Client: The target is an acyl carrier protein from Alphaproteobacteria, one of the small acidic proteins that carry growing fatty acid chains. The binder is an antibody Fv, with heavy chain HC and light chain LC, numbered sequentially along each chain.
Target sequence: MTDGEALYNITSIVRDQLDDEAIVLDMDTVATSVEGWDSLSHVRIMIAVEEEFGVKFRTSEIAGLKNVGDLVRLVKNRD
Starting design: VH: QVQLQESGGDLVKPGGSLRLSCAASGFTVIYISMNWVRQAPGKGLEWLSSIFGRGGKINYADSVKGRFTISRDNAKNSLYLQMNSLRAEDTAVYYCARESIDPSAPGAFAYWGQGTLVTVSS VL: QSALTQPPSASGSPGQSVTISCTGTSSMVKYMGYVSWYQQHPGKAPKLMIYEATKRPSGVPDRFSGSKSGNTASLTVSGLQAEDEADYFCSSLAGRHIVVFGGGTKLTVL

The two are predicted to dock like this:
């Protein structure tokens, strides 16, 4: 799975969870810059990412995320 | 190199069934939205269905909802369209199409197969 | 019946410019930033020419350009050549992973 594939999937997940087809993410996007991405939707988004990629995140890994690129790297490193 | 190749088009009678296949190479079908689009002879393009994600989120156009079923086989990296209760107006070239991977280009089909012809006639 | 309306035909002479419109219903205004344009020669699969209303994929000549204003997207083909004679379709999102096509425009090069 490439960075591009991961970013594409994460973008689709965020659009679905926030009900906003216009959202465009890049590797540098910070959650707080995205309308509707707050502490409650963040939990839903993380659960949806875990389900889509078939992974489980530790709480420390979620807390350490700074941007979407960190999330891309986190899902890719789960071989 | 991304490639898509449809197969399974045939002549069938009204009320019949047919299954189309689309073999994909150069990418993995579960990571990107896969779509079926048709074109009746001398007519425009009509989007039919999409499938996306590991969970297989599916959408259908109203014209085929309840009659057509999109599916995929991840082990074969292939997309399918099961067509039931076929009608004369389903006569068309059927394409599989893949979205651009660019997140800014949702709904842009960057890759198409060459199509497979389905004829529904008595 | 499509939520996107195109003229059925357009024409121009070699070297001229032609503009093809794609007009959405009022409900489509929020999607007009996601218009794509496809070129289709007879017997061939569609080819993506423009995405995100204005962007060209690699390998598409810069004489193909896209624009939008309100609920209308436009494809402009400048410096018309014989090989530009084809059908042109616009498309846009109508929801998450849901797409709609315009009815198509037959471009004739005189």
């Amino acid at each position: 799975m490439t960075d591009g594939e991961a970013l594409y999937n994460i973008t689709s997940i965020v659009r679905d969870q926030l009900d906003d087809e216009a959202i465009v993410l890049d590797m540098d996007t910070v959650a707080t810059s995205v309308e509707g991405w707050d502490s409650l939707s963040h939990v839903r988004i993380m659960i949806a990412v875990e389900e889509e990629f078939g992974v489980k995140f530790r709480t420390s890994e979620i807390a350490g995320l700074k941007n979407v690129g960190d999330l891309v790297r986190l899902v890719k490193n789960r071989d | 190199q991304v490639q898509l190749q449809e197969s399974g088009g045939d002549l069938v009678k009204p009320g019949g069934s047919l299954r189309l296949s689309c073999a994909a190479s150069g990418f993995t079908v579960i990571y990107i939205s896969m779509n079926w689009v048709r074109q009746a002879p001398g007519k425009g393009l009509e989007w039919l269905s999409s499938i996306f994600g590991r969970g297989g989120k599916i959408n259908y156009a109203d014209s085929v909802k309840g009659r057509f079923t999109i599916s995929r086989d991840n082990a074969k990296n292939s997309l399918y369209l099961q067509m039931n209760s076929l009608r004369a107006e389903d006569t068309a070239v059927y394409y599989c199409a893949r979205e651009s991977i660019d997140p800014s280009a949702p709904g842009a089909f960057a890759y198409w197969g060459q199509g497979t012809l389905v004829t529904v006639s008595s | 019946q499509s939520a996107l309306t195109q003229p059925p035909s357009a024409s121009g002479s070699p070297g001229q410019s032609v503009t093809i419109s794609c007009t959405g219903t009022s409900s489509m205004v929020k999607y007009m930033g996601y218009v794509s344009w496809y070129q289709q020669h007879p017997g061939k699969a569609p080819k993506l020419m423009i995405y995100e209303a204005t962007k060209r994929p690699s390998g598409v000549p810069d004489r193909f350009s896209g624009s939008k204003s309100g609920n209308t997207a436009s494809l402009t083909v400048s410096g018309l050549q014989a090989e530009d004679e084809a059908d042109y379709f616009c498309s846009s999102l109508a929801g998450r992973h849901i797409v709609v096509f315009g009815g198509g425009t037959k471009l004739t090069v005189l």
How does the starting design sit?

Consultant: It covers a target helix from Gly4 to Asp16, the loop around Glu21 and Ala22, and a patch at Glu52. HC Tyr31, Ile32 and Ile101 lie along the start of the helix, HC Arg54 meets Glu52, and LC Tyr34 and Arg96 face the loop and the acids beside it. Keep in mind that all structures and binding outcomes discussed here are computed; none is measured.

Client: The first variant is HC P106R + LC R96P. What do those residues do beforehand?

Consultant: HC Pro106, in CDR-H3, rests on target Arg15. LC Arg96, in CDR-L3, forms salt bridges with Asp16 and Asp19. The variant is predicted to be neutral, so the working design stays as it is. HC Arg106 sits near the like-charged Arg15 but pairs with Glu21, while LC Pro96 only grazes Glu21. One new salt bridge may offset those lost.

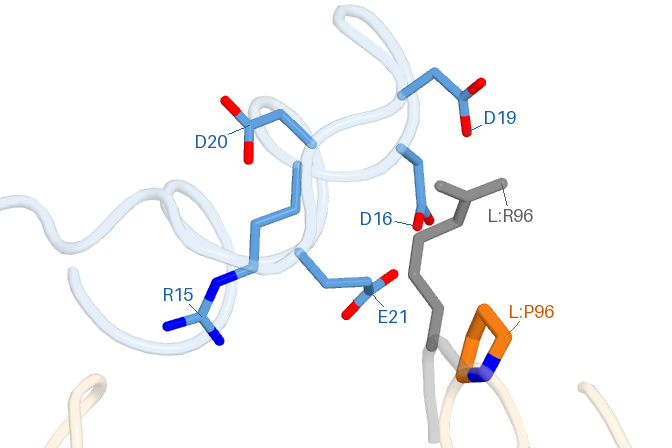
LC R96P beside target Arg15, Asp16, Asp19 and Glu21, with the old side chain gray, the new one orange and the target blue. Throughout, dashed lines are the polar contacts of just the one model drawn; some don't hold up in repeat predictions, and the text doesn't count them.

Client: Next, HC Y31M + F52A?

Consultant: HC Tyr31, in CDR-H1, lies against target Met1 and Glu5, and its backbone hydrogen-bonds to Asn9. HC Phe52, in CDR-H2, covers Tyr8, Asn9 and Ser12. This variant is predicted to bind worse and is dropped. The model can't place the complex reliably, so there are no new contacts to read. Two aromatic rings go at once, which probably costs packing, but the shares can't be separated.

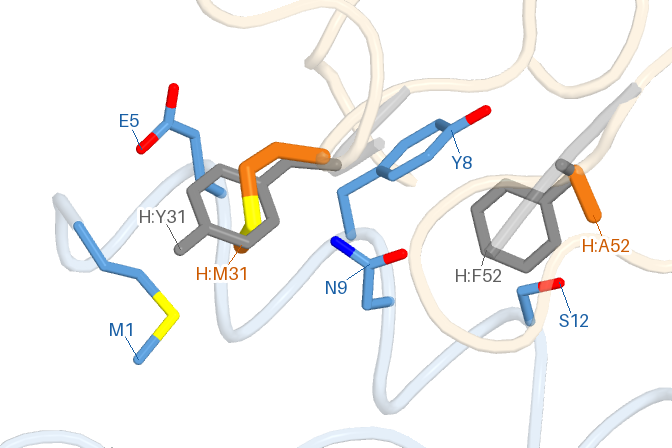
HC Y31M and F52A near target Met1, Glu5, Tyr8, Asn9 and Ser12.

Client: What about HC P103T + LC R96P?

Consultant: HC Pro103, in CDR-H3, touches target Leu7 and Thr11, and its backbone hydrogen-bonds to Arg15. LC Arg96 has its salt bridges to Asp16 and Asp19. By the model, the variant is about as likely to bind as the working design, which is kept. HC Thr103 finds no lasting contact and LC Pro96 only brushes Glu21; the contacts don't explain why so little changes.

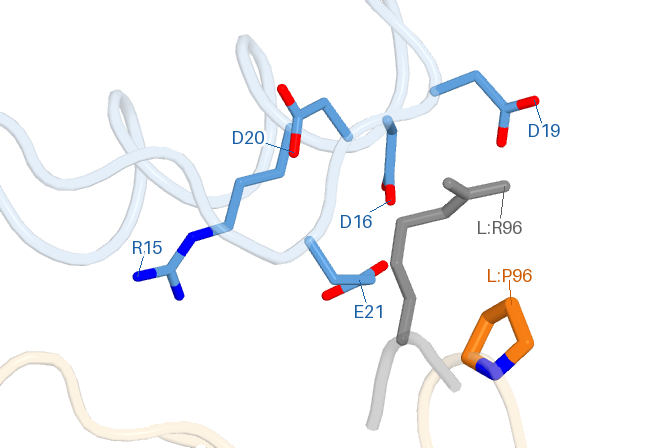
LC R96P near target Arg15, Asp16, Asp19 and Glu21.

Client: And HC R54D + LC R96P?

Consultant: HC Arg54, in CDR-H2, lies on target Glu52 and hydrogen-bonds to it through its backbone. LC Arg96 again holds Asp16 and Asp19. The pair is predicted to be strongly deleterious, so neither substitution is kept. No reliable placement remains. An acidic HC Asp54 facing acidic Glu52 would plausibly repel it, and LC R96P is present in two neutral variants, though this pair doesn't isolate either change.

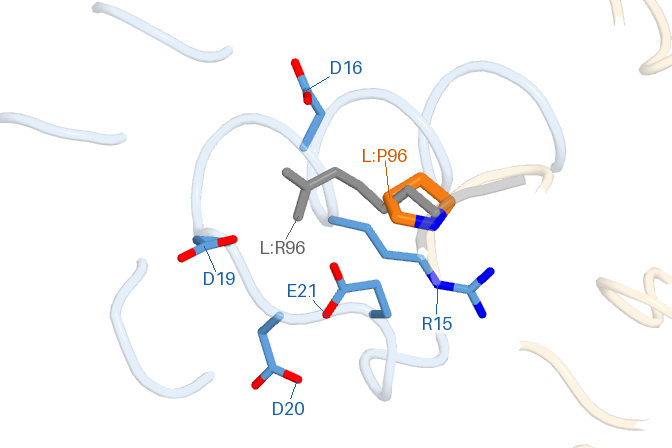
LC R96P near target Arg15, Asp16, Asp19 and Glu21.

Client: Then HC Y31R + I101G?

Consultant: HC Tyr31 covers target Met1 and Glu5; HC Ile101, in CDR-H3, sits on Gly4. By the model, this variant is far less likely to bind, and the working design stands. Again the pose is too uncertain to interpret. Glycine has no side chain to replace isoleucine's greasy surface, a likely part of the loss.

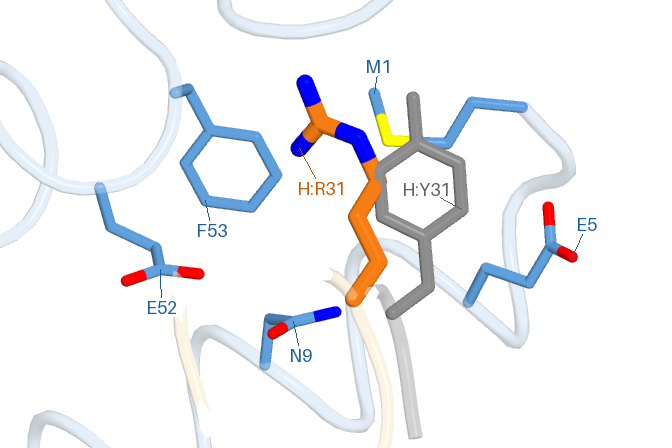
HC Y31R near target Met1, Glu5, Asn9, Glu52 and Phe53.

Client: A gentler change at that tyrosine: HC Y31F + LC R96P?

Consultant: Phenylalanine keeps the ring that lies on target Met1 and Glu5 but drops the hydroxyl; LC Arg96 gives up its salt bridges. The variant is predicted to impair binding and isn't adopted. There is no dependable pose. Tyr31's recorded hydrogen bond comes from its backbone, so the contacts don't explain why the hydroxyl would matter.

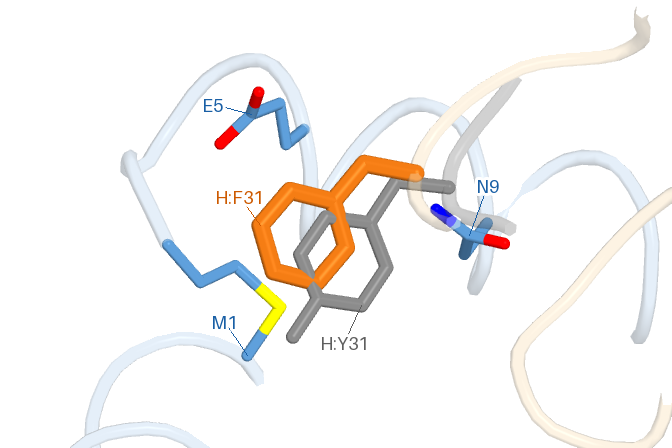
HC Y31F near target Met1, Glu5 and Asn9.

Client: How does HC R54Q + LC Y34F compare?

Consultant: HC Arg54 meets target Glu52. LC Tyr34, in CDR-L1, rests on Ala22 and hydrogen-bonds to its backbone. The pair is predicted to bind much better, and both substitutions enter the working design. HC Gln54 keeps the contacts with Glu52 and adds a side-chain hydrogen bond to its backbone. LC Phe34 loses its hydrogen bond but still covers Ala22. Glutamine's uncharged polar group may suit this spot, though the gain belongs to the pair.

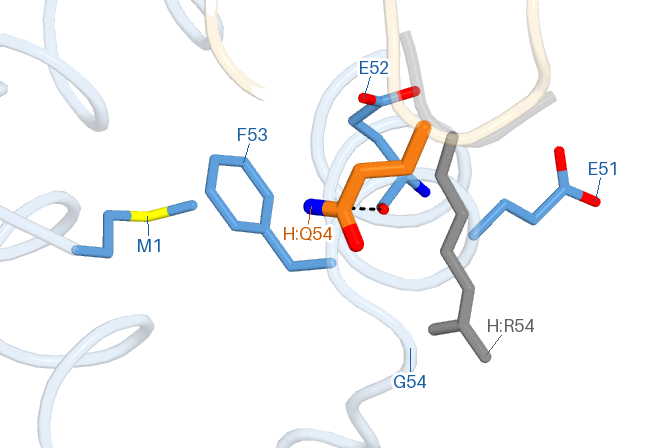
HC R54Q near target Met1, Glu51, Glu52 and Phe53.

Client: From there, HC G55H + LC H97S?

Consultant: HC Gly55, in CDR-H2, makes only slight contact with target Glu52, while LC His97, in CDR-L3, hydrogen-bonds to Ser12. The variant is predicted to bind worse, so the working design is unchanged. HC His55 gains a hydrogen bond to the backbone of Glu51, but LC Ser97 merely skims Glu21. The smaller serine probably can't replace histidine's reach to Ser12.

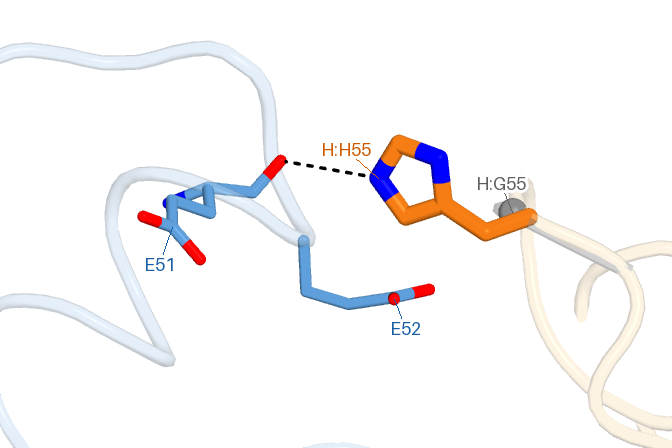
HC G55H near target Glu51 and Glu52.

Client: Now HC Y31K + P106E?

Consultant: HC Tyr31 lies on target Met1 and Glu5, and HC Pro106 on Arg15. Together the substitutions are predicted to be severely deleterious, and both are rejected. The modelled pose can't be trusted. Lysine lacks tyrosine's aromatic ring, a plausible cost, but the effect of HC Glu106 can't be told apart.

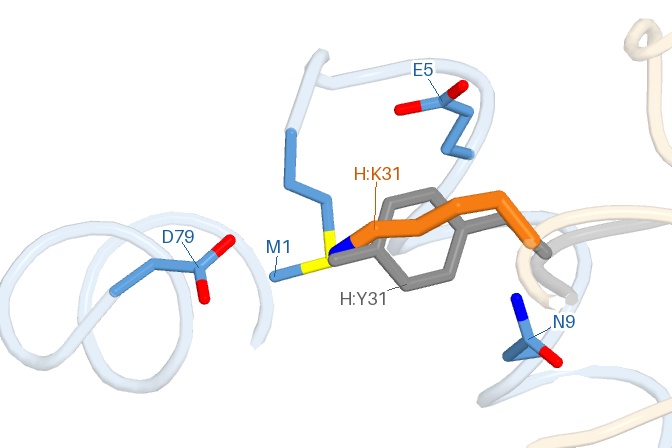
HC Y31K near target Met1, Glu5, Asn9 and Asp79.

Client: What if arginine returns, as HC Q54R + G55L?

Consultant: HC Gln54 hydrogen-bonds to target Glu52 through both backbone and side chain; HC Gly55 scarcely reaches it. The outcome is predicted to be neutral, and the working design keeps Gln54 and Gly55. HC Arg54 spreads onto Glu52 and Phe53, and HC Leu55 onto Glu51 and Glu52. The added packing may simply balance the lost side-chain hydrogen bond.

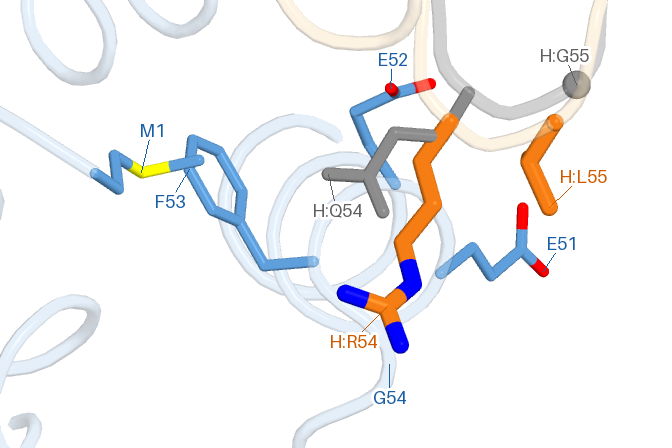
HC Q54R and G55L near target Met1, Glu51, Glu52 and Phe53.

Client: And HC S33A + P106R?

Consultant: HC Ser33, in CDR-H1, hydrogen-bonds to target Tyr8 through its backbone, and HC Pro106 rests on Arg15. By the model, this variant is more likely to bind, so both substitutions are carried forward. HC Ala33 keeps the backbone bond. HC Arg106 stays close to like-charged Arg15, yet its side chain hydrogen-bonds to the backbones of Glu21 and Ala22. That longer, polar reach may help, though the pair doesn't prove it.

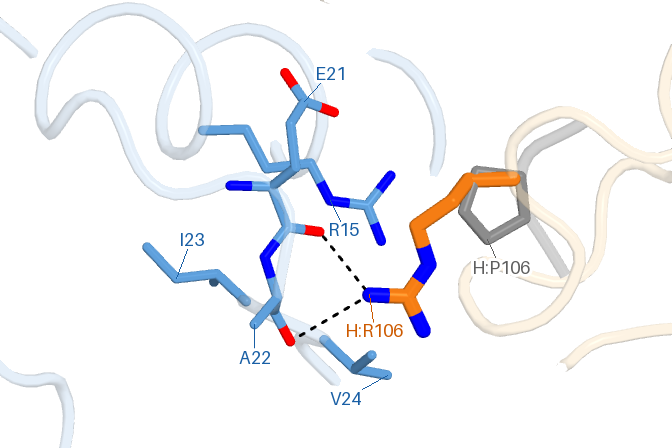
HC P106R near target Arg15, Glu21, Ala22 and Val24.

Client: Next, HC S100D + A105Y?

Consultant: Both are in CDR-H3. HC Ser100 barely meets target Tyr8, and HC Ala105 has no stable target contact. The pair is predicted to improve binding and joins the working design. Neither new residue gains a contact of its own. Nearby, HC Pro103 regains Thr11, HC Arg106 settles on Ala22 and LC Leu93 on Glu21. The direct contacts don't explain the gain.

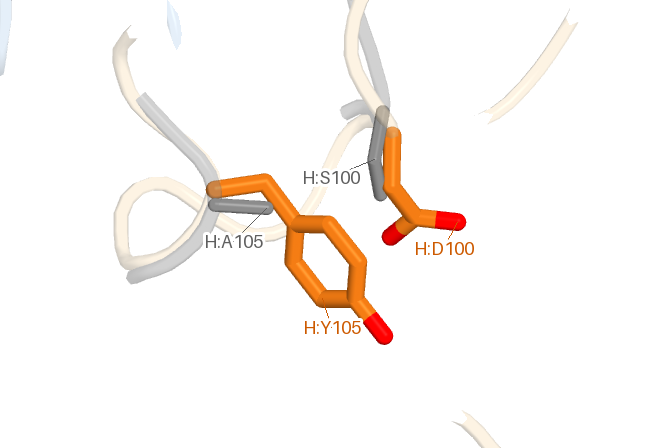
HC S100D and A105Y, with no target residue close enough to be drawn.

Client: How about HC Q54D + LC H97G?

Consultant: HC Gln54 now holds target Glu52 by its backbone alone, and LC His97 lightly touches Tyr8 and Ser12. The variant is predicted to bind far worse and is discarded. HC Asp54 loses the backbone bond, and HC Arg106 loses its grip on Glu21 and Ala22, although HC Phe52 gains packing. Acid against acidic Glu52 is again a likely problem, with LC H97G a possible contributor.

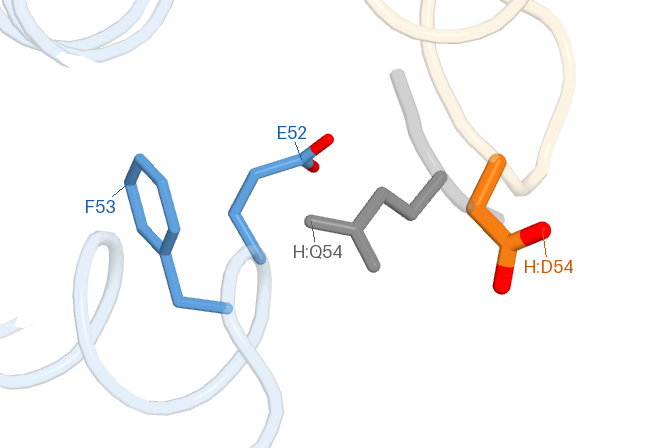
HC Q54D near target Glu52 and Phe53.

Client: Then HC Q54R + R106P?

Consultant: HC Gln54 has its backbone bond to target Glu52; HC Arg106 covers Arg15 and Ala22 and hydrogen-bonds to the backbone of Glu21. This variant is far less likely to bind, by the model, and the working design remains. HC Arg54 gains contacts with Glu52 and Phe53, but HC Pro106 keeps only Arg15. Proline's short, nonpolar side chain probably can't replace arginine's reach.

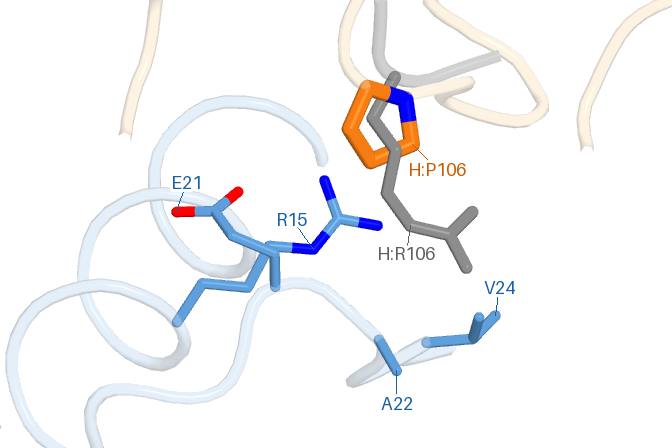
HC R106P near target Arg15, Glu21, Ala22 and Val24.

Client: Two lysines: HC Q54K + LC R96K?

Consultant: HC Gln54 bonds to target Glu52 through its backbone, and LC Arg96 has a salt bridge with Asp16. The pair is predicted to impair binding, so neither lysine is kept. Both of those interactions survive, and HC Arg106 even gains a salt bridge with Glu21, while LC Leu93 lets go of it. The contacts don't account for the drop.

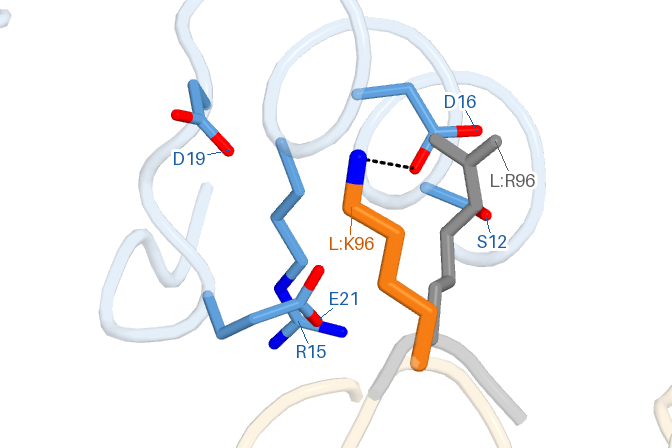
LC R96K near target Ser12, Arg15, Asp16, Asp19 and Glu21.

Client: What about HC I101S + LC E52M?

Consultant: HC Ile101 now lies on target Gly4, Glu5 and Tyr8. LC Glu52, in CDR-L2, has only a faint contact with Val24. The variant is predicted to bind worse and goes no further. HC Ser101 just grazes Gly4 and Tyr8, and LC Met52 touches nothing steadily. Serine is smaller and more polar than isoleucine, which likely weakens the packing.

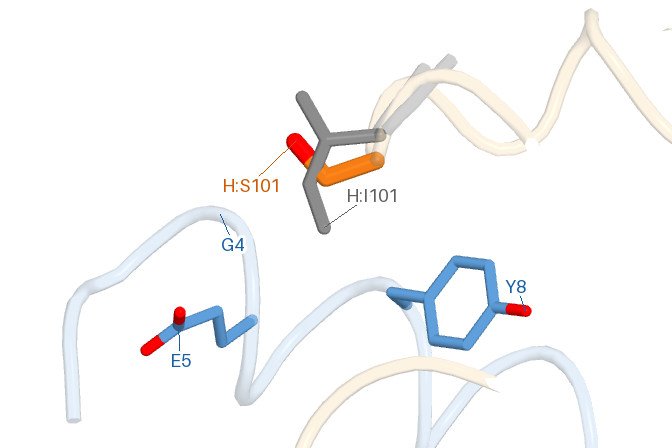
HC I101S near target Gly4, Glu5 and Tyr8.

Client: And HC Q54S + P103T?

Consultant: HC Gln54 has its backbone bond to target Glu52; HC Pro103 touches Thr11 and bonds to Arg15 through its backbone. The combination is predicted to be deleterious, leaving the working design in place. Yet HC Ser54 adds side-chain hydrogen bonds to Glu52, and HC Thr103 keeps its contacts and reaches Tyr8. Nothing in the contacts explains the loss.

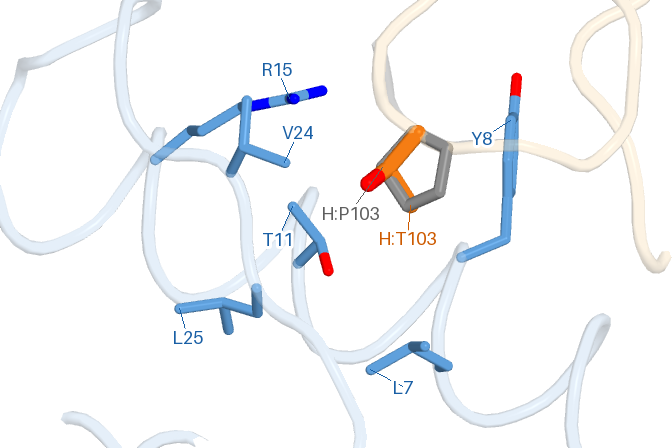
HC P103T near target Leu7, Tyr8, Thr11 and Arg15.

Client: Consider HC G53Y + R106N.

Consultant: HC Gly53, in CDR-H2, barely reaches target Glu52, while HC Arg106 spans Arg15, Glu21 and Ala22. The pair is predicted to impair binding severely, and the working design holds. HC Tyr53 covers Met1, Asn9, Glu52 and Phe53, and HC Asn106 still bonds to Glu21, but the whole pose shifts. HC Ile101 leaves Gly4, and HC Gln54 loses its bond to Glu52. A bulky tyrosine in place of glycine may force the shift.

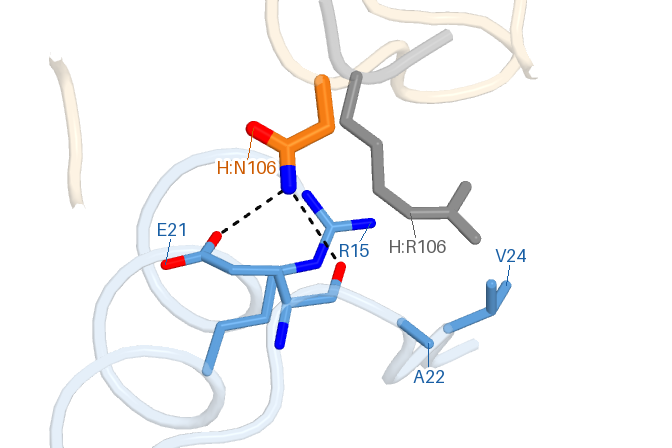
HC R106N near target Arg15, Glu21, Ala22 and Val24.

Client: Which design comes out best overall?

Consultant: The working design after HC S100D + A105Y, which is predicted to bind far better than the start. It carries HC S33A, R54Q, S100D, A105Y and P106R, plus LC Y34F.
Final design: VH: QVQLQESGGDLVKPGGSLRLSCAASGFTVIYIAMNWVRQAPGKGLEWLSSIFGQGGKINYADSVKGRFTISRDNAKNSLYLQMNSLRAEDTAVYYCAREDIDPSYRGAFAYWGQGTLVTVSS VL: QSALTQPPSASGSPGQSVTISCTGTSSMVKYMGFVSWYQQHPGKAPKLMIYEATKRPSGVPDRFSGSKSGNTASLTVSGLQAEDEADYFCSSLAGRHIVVFGGGTKLTVL

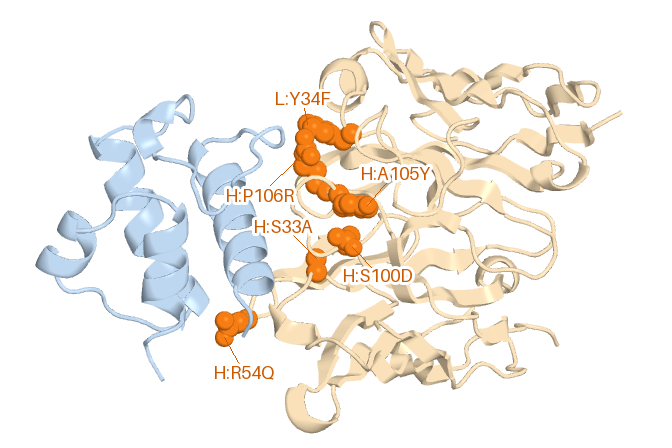
The whole final complex, target pale blue and binder pale orange, with side chains that differ from the start as orange spheres.

Client: So what does this target want from a binder?

Consultant: The predictions favor an aromatic tyrosine at HC 31, over Met1 and Glu5; every variant replacing it fares worse, though always alongside another substitution. They favor a greasy side chain at HC 101, against Gly4 and Tyr8, since glycine and serine both appear in losing pairs. At HC 54, beside Glu52, they favor uncharged, polar glutamine. Arginine can be tolerated, but aspartate features in two large losses and is best avoided.

At HC 106, arginine looks best in the later designs, reaching past Arg15 to Glu21 and Ala22, although it is neutral in its first pairing. LC 34 accepts a flat aromatic ring over Ala22. LC Arg96 suits the acidic Asp16, yet its replacement by proline is neutral in two pairs, so it seems helpful rather than essential. Bulk at HC 53 is a risk. Because substitutions come in pairs, these lessons are leads, and whether any of these designs really binds remains unknown.